The target is a bacterial 4,5-dioxygenase.

Target sequence: MQVVMVGPQSGVIVQRIKGYHAHVYYDAATMEQARELCEEAARLFPVTMGRMHQKPVGPHPDWSCQLAFGPEVVGVVLPWLALYRKGLVVFMHPETGDELADHRDHAIWMGAVRPLNLSVFGG

Starting nanobody, numbered sequentially along the chain: EVQLVESGGGLVQAGGSLRLFCAASGFTVSSHMMAWLRQAPGKRREWVALIQKDGSTHYADSVKDRFTISRDNAKNTVSLQMNSLKPEDTAIYFCARYYAYRIDLWGQGTQVTVSS

Predicted structure:
Amino acid sequence: MQVVMVGPQSGVIVQRIKGYHAHVYYDAATMEQARELCEEAARLFPVTMGRMHQKPVGPHPDWSCQLAFGPEVVGVVLPWLALYRKGLVVFMHPETGDELADHRDHAIWMGAVRPLNLSVFGG
Amino acid sequence: EVQLVESGGGLVQAGGSLRLFCAASGFTVSSHMMAWLRQAPGKRREWVALIQKDGSTHYADSVKDRFTISRDNAKNTVSLQMNSLKPEDTAIYFCARYYAYRIDLWGQGTQVTVSS
């Protein structure tokens, strides 16, 4: 089922959100803290945990782990991350089919805003 | 005053079936996202099946196509039909209510033991 969003430019059906990615950022000192957070999310919610990267990948300036989940659980996963990330930076974005806009325009940052390498999306 | 009570657990042979029930009191099950989680010996609790307010359902990969979550709004219950049971399904099964950012209500759990 697709969620149809109608934004401030009313009269135009905005892109549907297919799901969300939340990227938990860490370094060598905080990697085990990040692992515990990500694994707990995957145990409690229908969240898919990706690899624990030990280098910047894609647009991300830090080491990171991706959590992927559907729109049906964003309402519990988002505030859970906000409360339990404890000092970790989390970058979250919807999946609309427009990767550049999702990372640039639709970004949700918890803890701090970090510089993304948007050139990976041709921008 | 609000509570969840699980029942229907027991000992079953591998390949068999069980149906778990979760009776809710003090709130309406259709007003919340509800789930079954399980805790195998020596492991942490993990979600197994989930039903949204709108009735849509989701399953962990390990139980997909074998387990079915449903609810009965007239009886104010949530159930879990478990088919083709395997020894690795052995666990205490908990009914849970999700609210805001957490699971805010748990039942006491019901033991399911699957023997080979």

Nothing here is measured in the lab: the structures are computed, and every outcome is a prediction of how well the interface holds together.

## Mutant 1: Y101F

Y101F comes out behind the starting design in the prediction. The binder's Tyr101, in CDR3, lies against Pro79, Trp80, Leu83 and Tyr84 on a target helix. Phenylalanine keeps the ring and drops only the hydroxyl, yet the mutant has no reliable binding pose. That suggests the hydroxyl matters, although the starting contacts show no hydrogen bond to explain why.

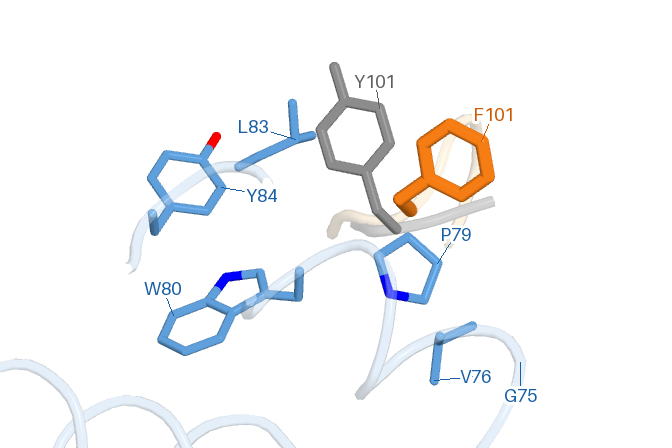
Y101F near the target's Pro79, Trp80, Leu83 and Tyr84, with the old side chain in gray, the new one in orange and target residues in blue. Each close-up shows one of several predicted models, with close polar atoms joined by dashes; some don't hold up in repeat predictions, and the text doesn't count them.

## Mutant 2: M33A

With M33A, the prediction puts the mutant behind the incumbent, which is still the starting design. Met33 in CDR1 rests on the target's Val76, and with alanine there the complex cannot be modelled with confidence. A methyl group is probably too short to maintain that hydrophobic contact.

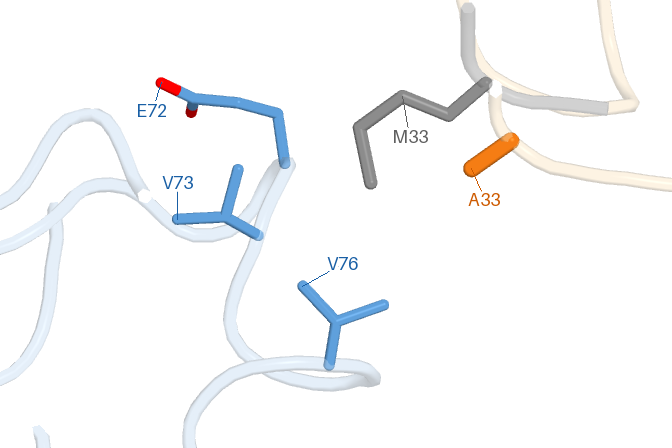
M33A beside the target's Glu72, Val73 and Val76.

## Mutant 3: L50F

L50F falls behind in the prediction. Leu50 in CDR2 sits against Pro46 in a target loop, and the phenylalanine version finds no dependable pose. Both side chains are hydrophobic, so the likely problem is fitting a larger, rigid ring into this space.

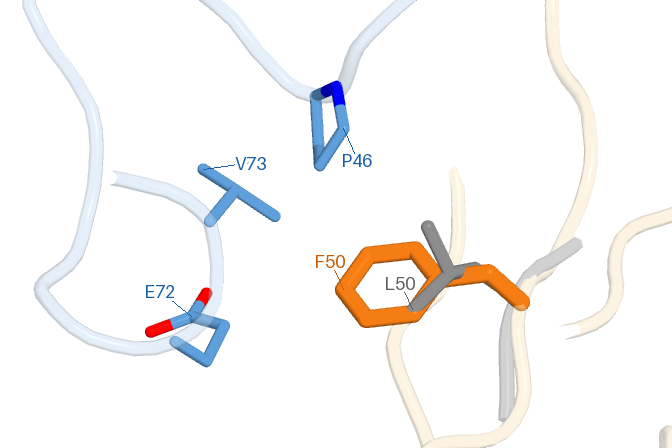
L50F with the target's Pro46, Glu72 and Val73.

## Mutant 4: M33W

M33W also comes out behind. The binder's methionine meets the target's Val76, whereas tryptophan leaves the docking uncertain. Since both shrinking and enlarging this residue cost something, the site seems to suit a flexible side chain of medium size.

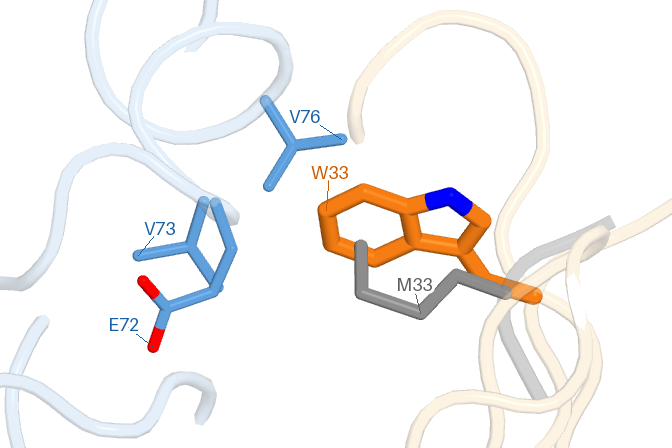
M33W next to the target's Glu72, Val73 and Val76.

## Mutant 5: A100G

A100G comes out about level with the incumbent and is not kept. Ala100 in CDR3 only grazes the target's Gly75 and Val76, and glycine still brushes Val76. Elsewhere, the binder's Trp47 gains a hydrogen bond to the backbone of target Ala42, while its Gln52 stops leaning on target Glu72. The alanine methyl appears to contribute little.

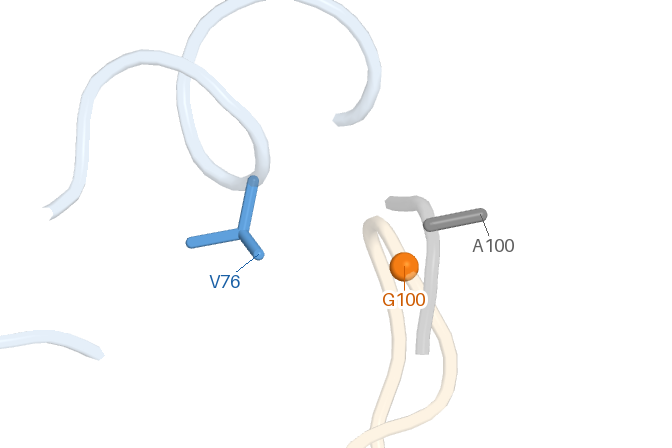
A100G and the target's Val76.

## Mutant 6: Y98G and A100L

Together, Y98G and A100L land behind the incumbent in the prediction. Tyr98 in CDR3 hydrogen-bonds to the backbone of the target's Leu44 and rests on Phe45, while Ala100 is peripheral. The double mutant has no trustworthy pose. Losing the tyrosine is a plausible cause, but leucine could also crowd the surface, and the effects cannot be separated.

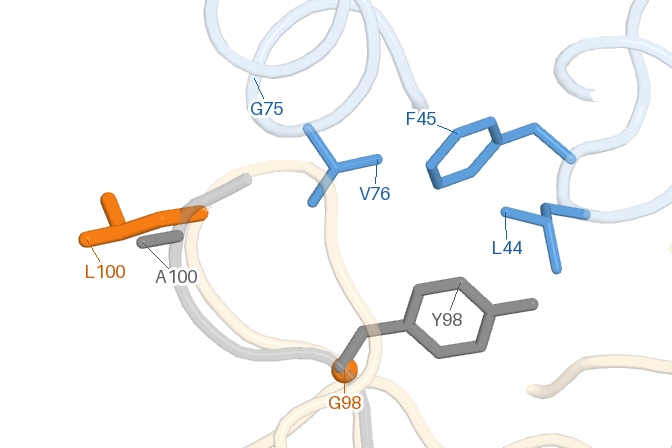
Y98G and A100L laid onto the earlier design's pose, with the target's Leu44, Phe45, Gly75 and Val76.

## Mutant 7: L50I and K53Q

The CDR2 pair L50I and K53Q comes out ahead in the prediction, and both edits pass into the new incumbent. Ile50 contacts the target's Pro46, as leucine does, and neither lysine nor glutamine at binder position 53 makes lasting contact. The framework residue Trp47 adds a hydrogen bond to the backbone of target Ala42. Isoleucine branches closer to the main chain and may seat this region better, but this mutant alone cannot assign the credit.

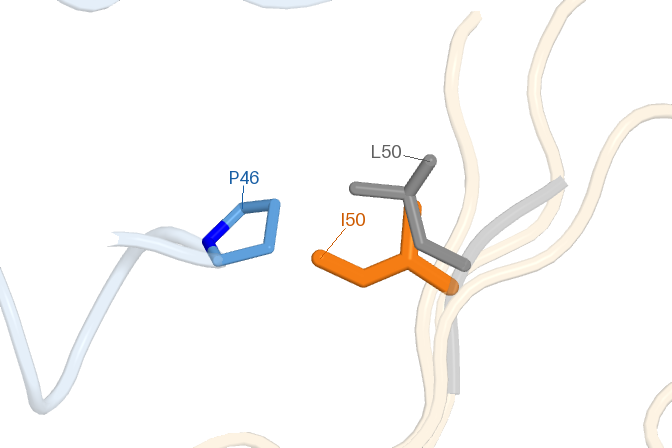
L50I against the target's Pro46.

## Mutant 8: A100D

A100D roughly ties with the incumbent, so alanine stays. Its faint contact with the target's Gly75 and Val76 disappears with aspartate, and the binder's Tyr101 slips off target Tyr84. Tolerating a charge as well as glycine fits a position at the exposed edge of the interface.

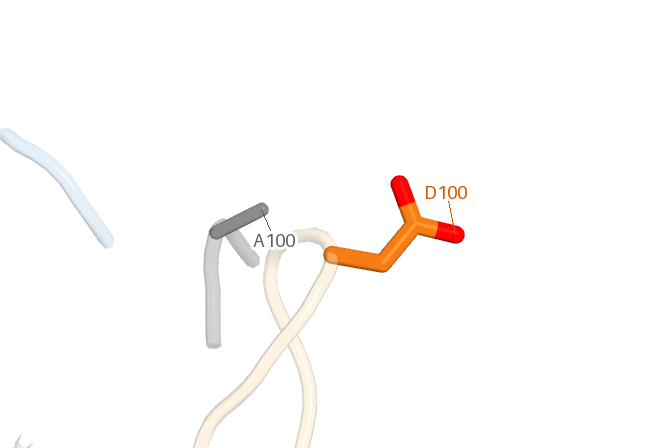
A100D, with no target residue close enough to be drawn.

## Mutant 9: S56N

S56N moves ahead in the prediction and is carried forward. Ser56 in CDR2 has no persistent target contact, and asparagine just reaches the target's Glu72. Meanwhile, the binder's His58 loses its hydrogen bond to Glu72, and its Tyr101 comes away from target Leu83 and Tyr84. An amide is a reasonable neighbor for a carboxylate, but these contacts do not explain the gain.

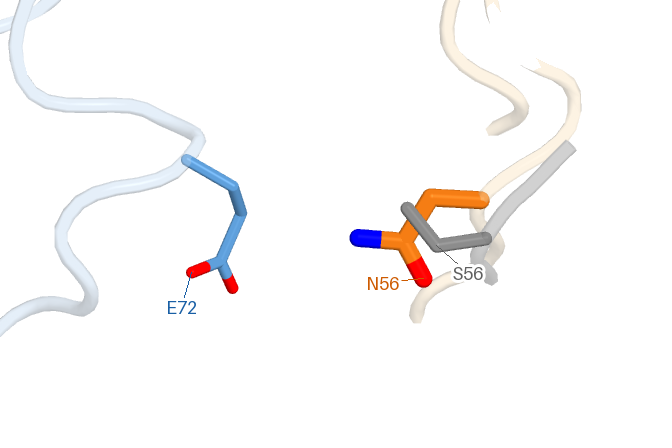
S56N near the target's Glu72.

## Mutant 10: Y101S

The prediction places Y101S behind the incumbent. At this stage the binder's Tyr101 lies on the target's Pro79, and serine touches both Pro79 and Trp80, so the contacts alone do not account for the drop. Taken with Y101F, it suggests that neither a ring nor a small hydroxyl side chain can stand in for the whole tyrosine.

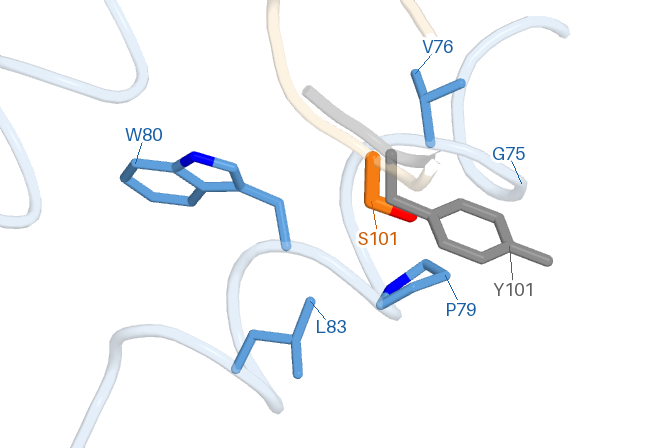
Y101S among the target's Gly75, Val76, Pro79, Trp80 and Leu83.

## Mutant 11: Q52R and H58I

Combining Q52R and H58I in CDR2 leaves the mutant behind in the prediction. Gln52 rests on the target's Glu72 and hydrogen-bonds to its backbone. Arginine keeps the contact but loses the bond, and forms no salt bridge there despite its opposite charge. Ile58 touches target Pro46 and Glu72, just as histidine does.

Elsewhere, the binder's Met33 reaches target Val73, its Tyr101 regains target Leu83, and its Arg44 forms a salt bridge with target Glu36. The lost backbone bond may outweigh these gains, though either edit could be responsible.

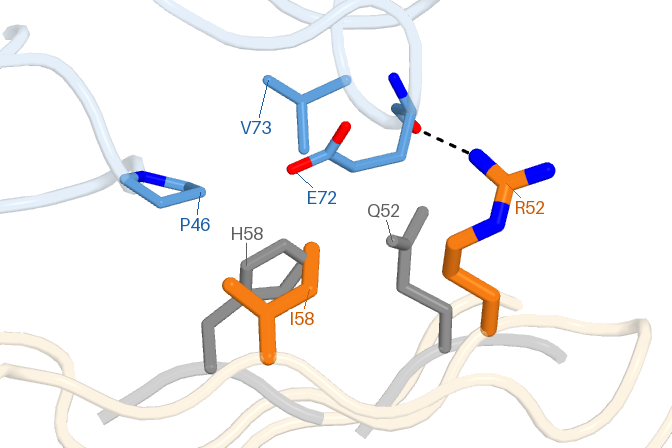
Q52R and H58I with the target's Pro46, Glu72 and Val73.

## Mutant 12: Y101K

Y101K comes out far behind in the prediction. The binder's tyrosine covers the target's Pro79, while lysine gives no credible pose. A flexible, charged side chain is probably a poor partner for this largely hydrophobic stretch of helix, and it lacks the ring and hydroxyl that the position seems to prefer.

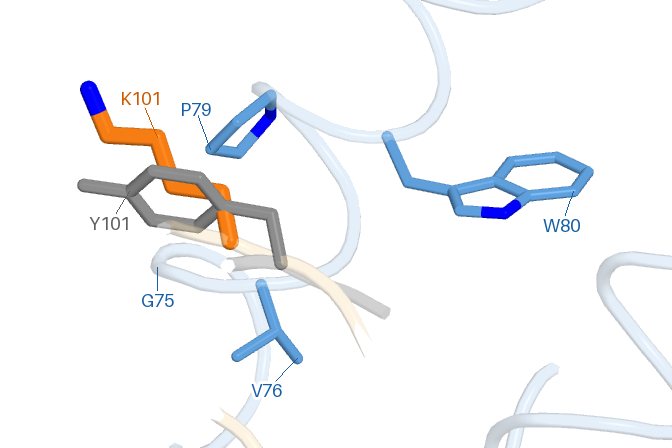
Y101K facing the target's Gly75, Val76, Pro79 and Trp80.

## Mutant 13: I103Y

I103Y pulls ahead in the prediction and becomes the incumbent. Ile103 in CDR3 hardly reaches the target's Leu44, whereas tyrosine lies against Leu44 and Phe45 and hydrogen-bonds to the Leu44 backbone.

The binder's Tyr98 gives up its own bond to that backbone and settles on target Val76. Its Met33 picks up target Phe45, and its Tyr101 picks up target Leu83. The new tyrosine apparently takes over the polar role while extending the hydrophobic surface in contact.

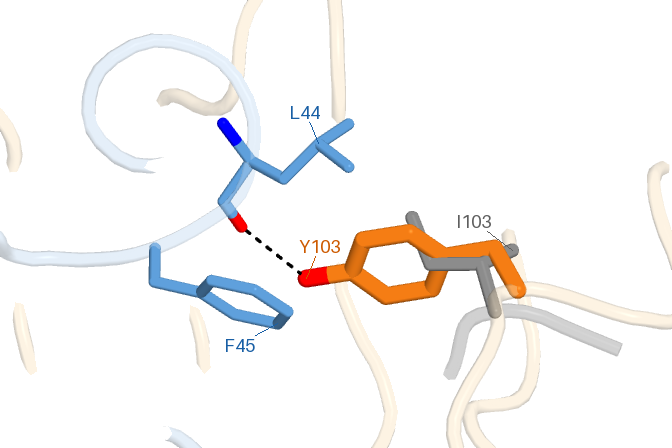
I103Y beside the target's Leu44 and Phe45.

## Mutant 14: I50L

Reverting with I50L puts the mutant far behind in the prediction. Either isomer touches the target's Pro46, but with leucine the binder's Glu46 loses contact with target Arg43, and its Trp47 loses the bond to the Ala42 backbone. Because Gln53 stays in place, this isolates a preference for isoleucine in the current design. Its shape probably helps the nearby framework sit against the target.

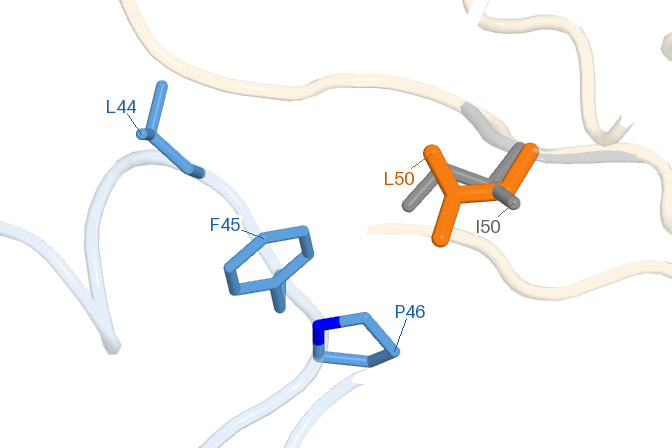
I50L with the target's Leu44, Phe45 and Pro46.

## Mutant 15: M33A and Y103I

M33A with Y103I ends up far behind the incumbent. The binder's Met33 spans the target's Phe45 and Val76, and its Tyr103 engages Leu44 and Phe45. With both replaced, no convincing pose is predicted. Each edit removes a partner of Phe45, and earlier comparisons favor methionine and tyrosine individually, so both likely contribute.

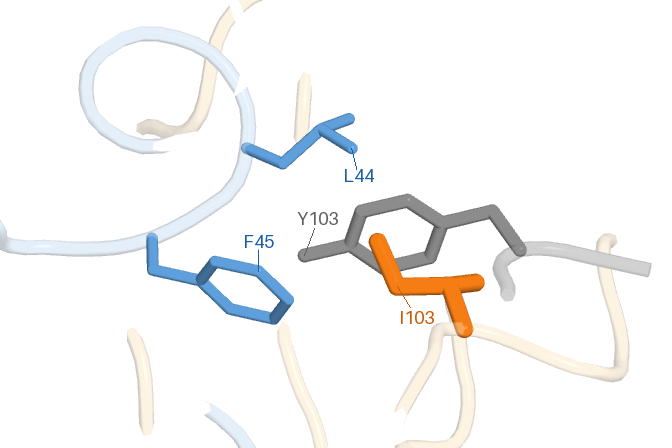
Y103I near the target's Leu44 and Phe45.

## Mutant 16: Y103F

Y103F trails the incumbent in the prediction, so the binder keeps Tyr103. Phenylalanine preserves the contacts with the target's Leu44 and Phe45 but cannot hydrogen-bond to the Leu44 backbone. As only the hydroxyl differs, that bond is probably part of tyrosine's advantage.

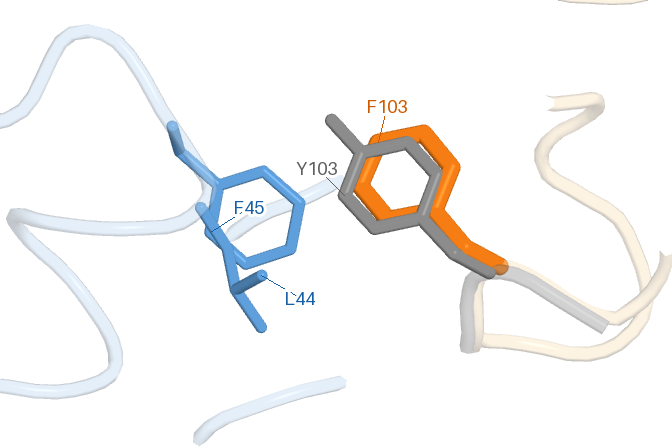
Y103F against the target's Leu44 and Phe45.

## The resulting design

The best design overall is mutant 13, carrying L50I, K53Q, S56N and I103Y. It comes out far ahead of the start, with a confidently predicted interface.

Final sequence: EVQLVESGGGLVQAGGSLRLFCAASGFTVSSHMMAWLRQAPGKRREWVAIIQQDGNTHYADSVKDRFTISRDNAKNTVSLQMNSLKPEDTAIYFCARYYAYRYDLWGQGTQVTVSS

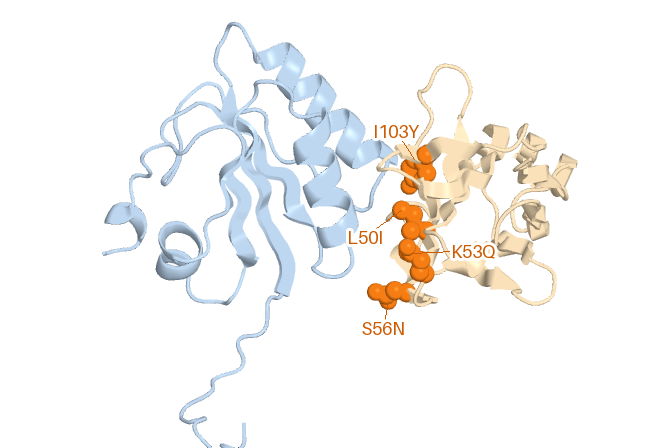
The whole final complex, with the target in pale blue, the binder in pale orange and the side chains that differ from the start as orange spheres.

## What this target wants from a binder

The predictions favor covering the target's Ala42 to Pro46 stretch with hydrophobic side chains while hydrogen-bonding to its backbone. The binder's Trp47 does both, bonding to Ala42, Arg43 and Phe45. Tyr103 supplies a ring for Leu44 and Phe45 and a hydroxyl for the Leu44 backbone, and Ile50 is the preferred shape against Pro46.

The binder's Met33 and Tyr98 bridge target Phe45 and Val76, with medium size and flexibility favored at position 33. Position 101 favors tyrosine, which in the final model lies on target Pro79 and Leu83 and makes a backbone hydrogen bond to Tyr84.

Around this core, the binder's Gln52 bonds to the backbone of target Glu72, and its His58 rests on target Pro46 and Val73. Its Arg44 forms salt bridges with target Glu36 and Glu40, despite the nearby like charge of Arg43. Arg44 and Trp47 are never edited, so their roles rest on modelled contacts alone. Asn56 is favored for unclear reasons, Gln53 has no demonstrated benefit of its own, and position 100 tolerates glycine or aspartate.

On the binder, the predictions argue against alanine or tryptophan at 33, leucine or phenylalanine at 50, phenylalanine, serine or lysine at 101, and isoleucine or phenylalanine at 103. They also disfavor the pairs Y98G with A100L and Q52R with H58I.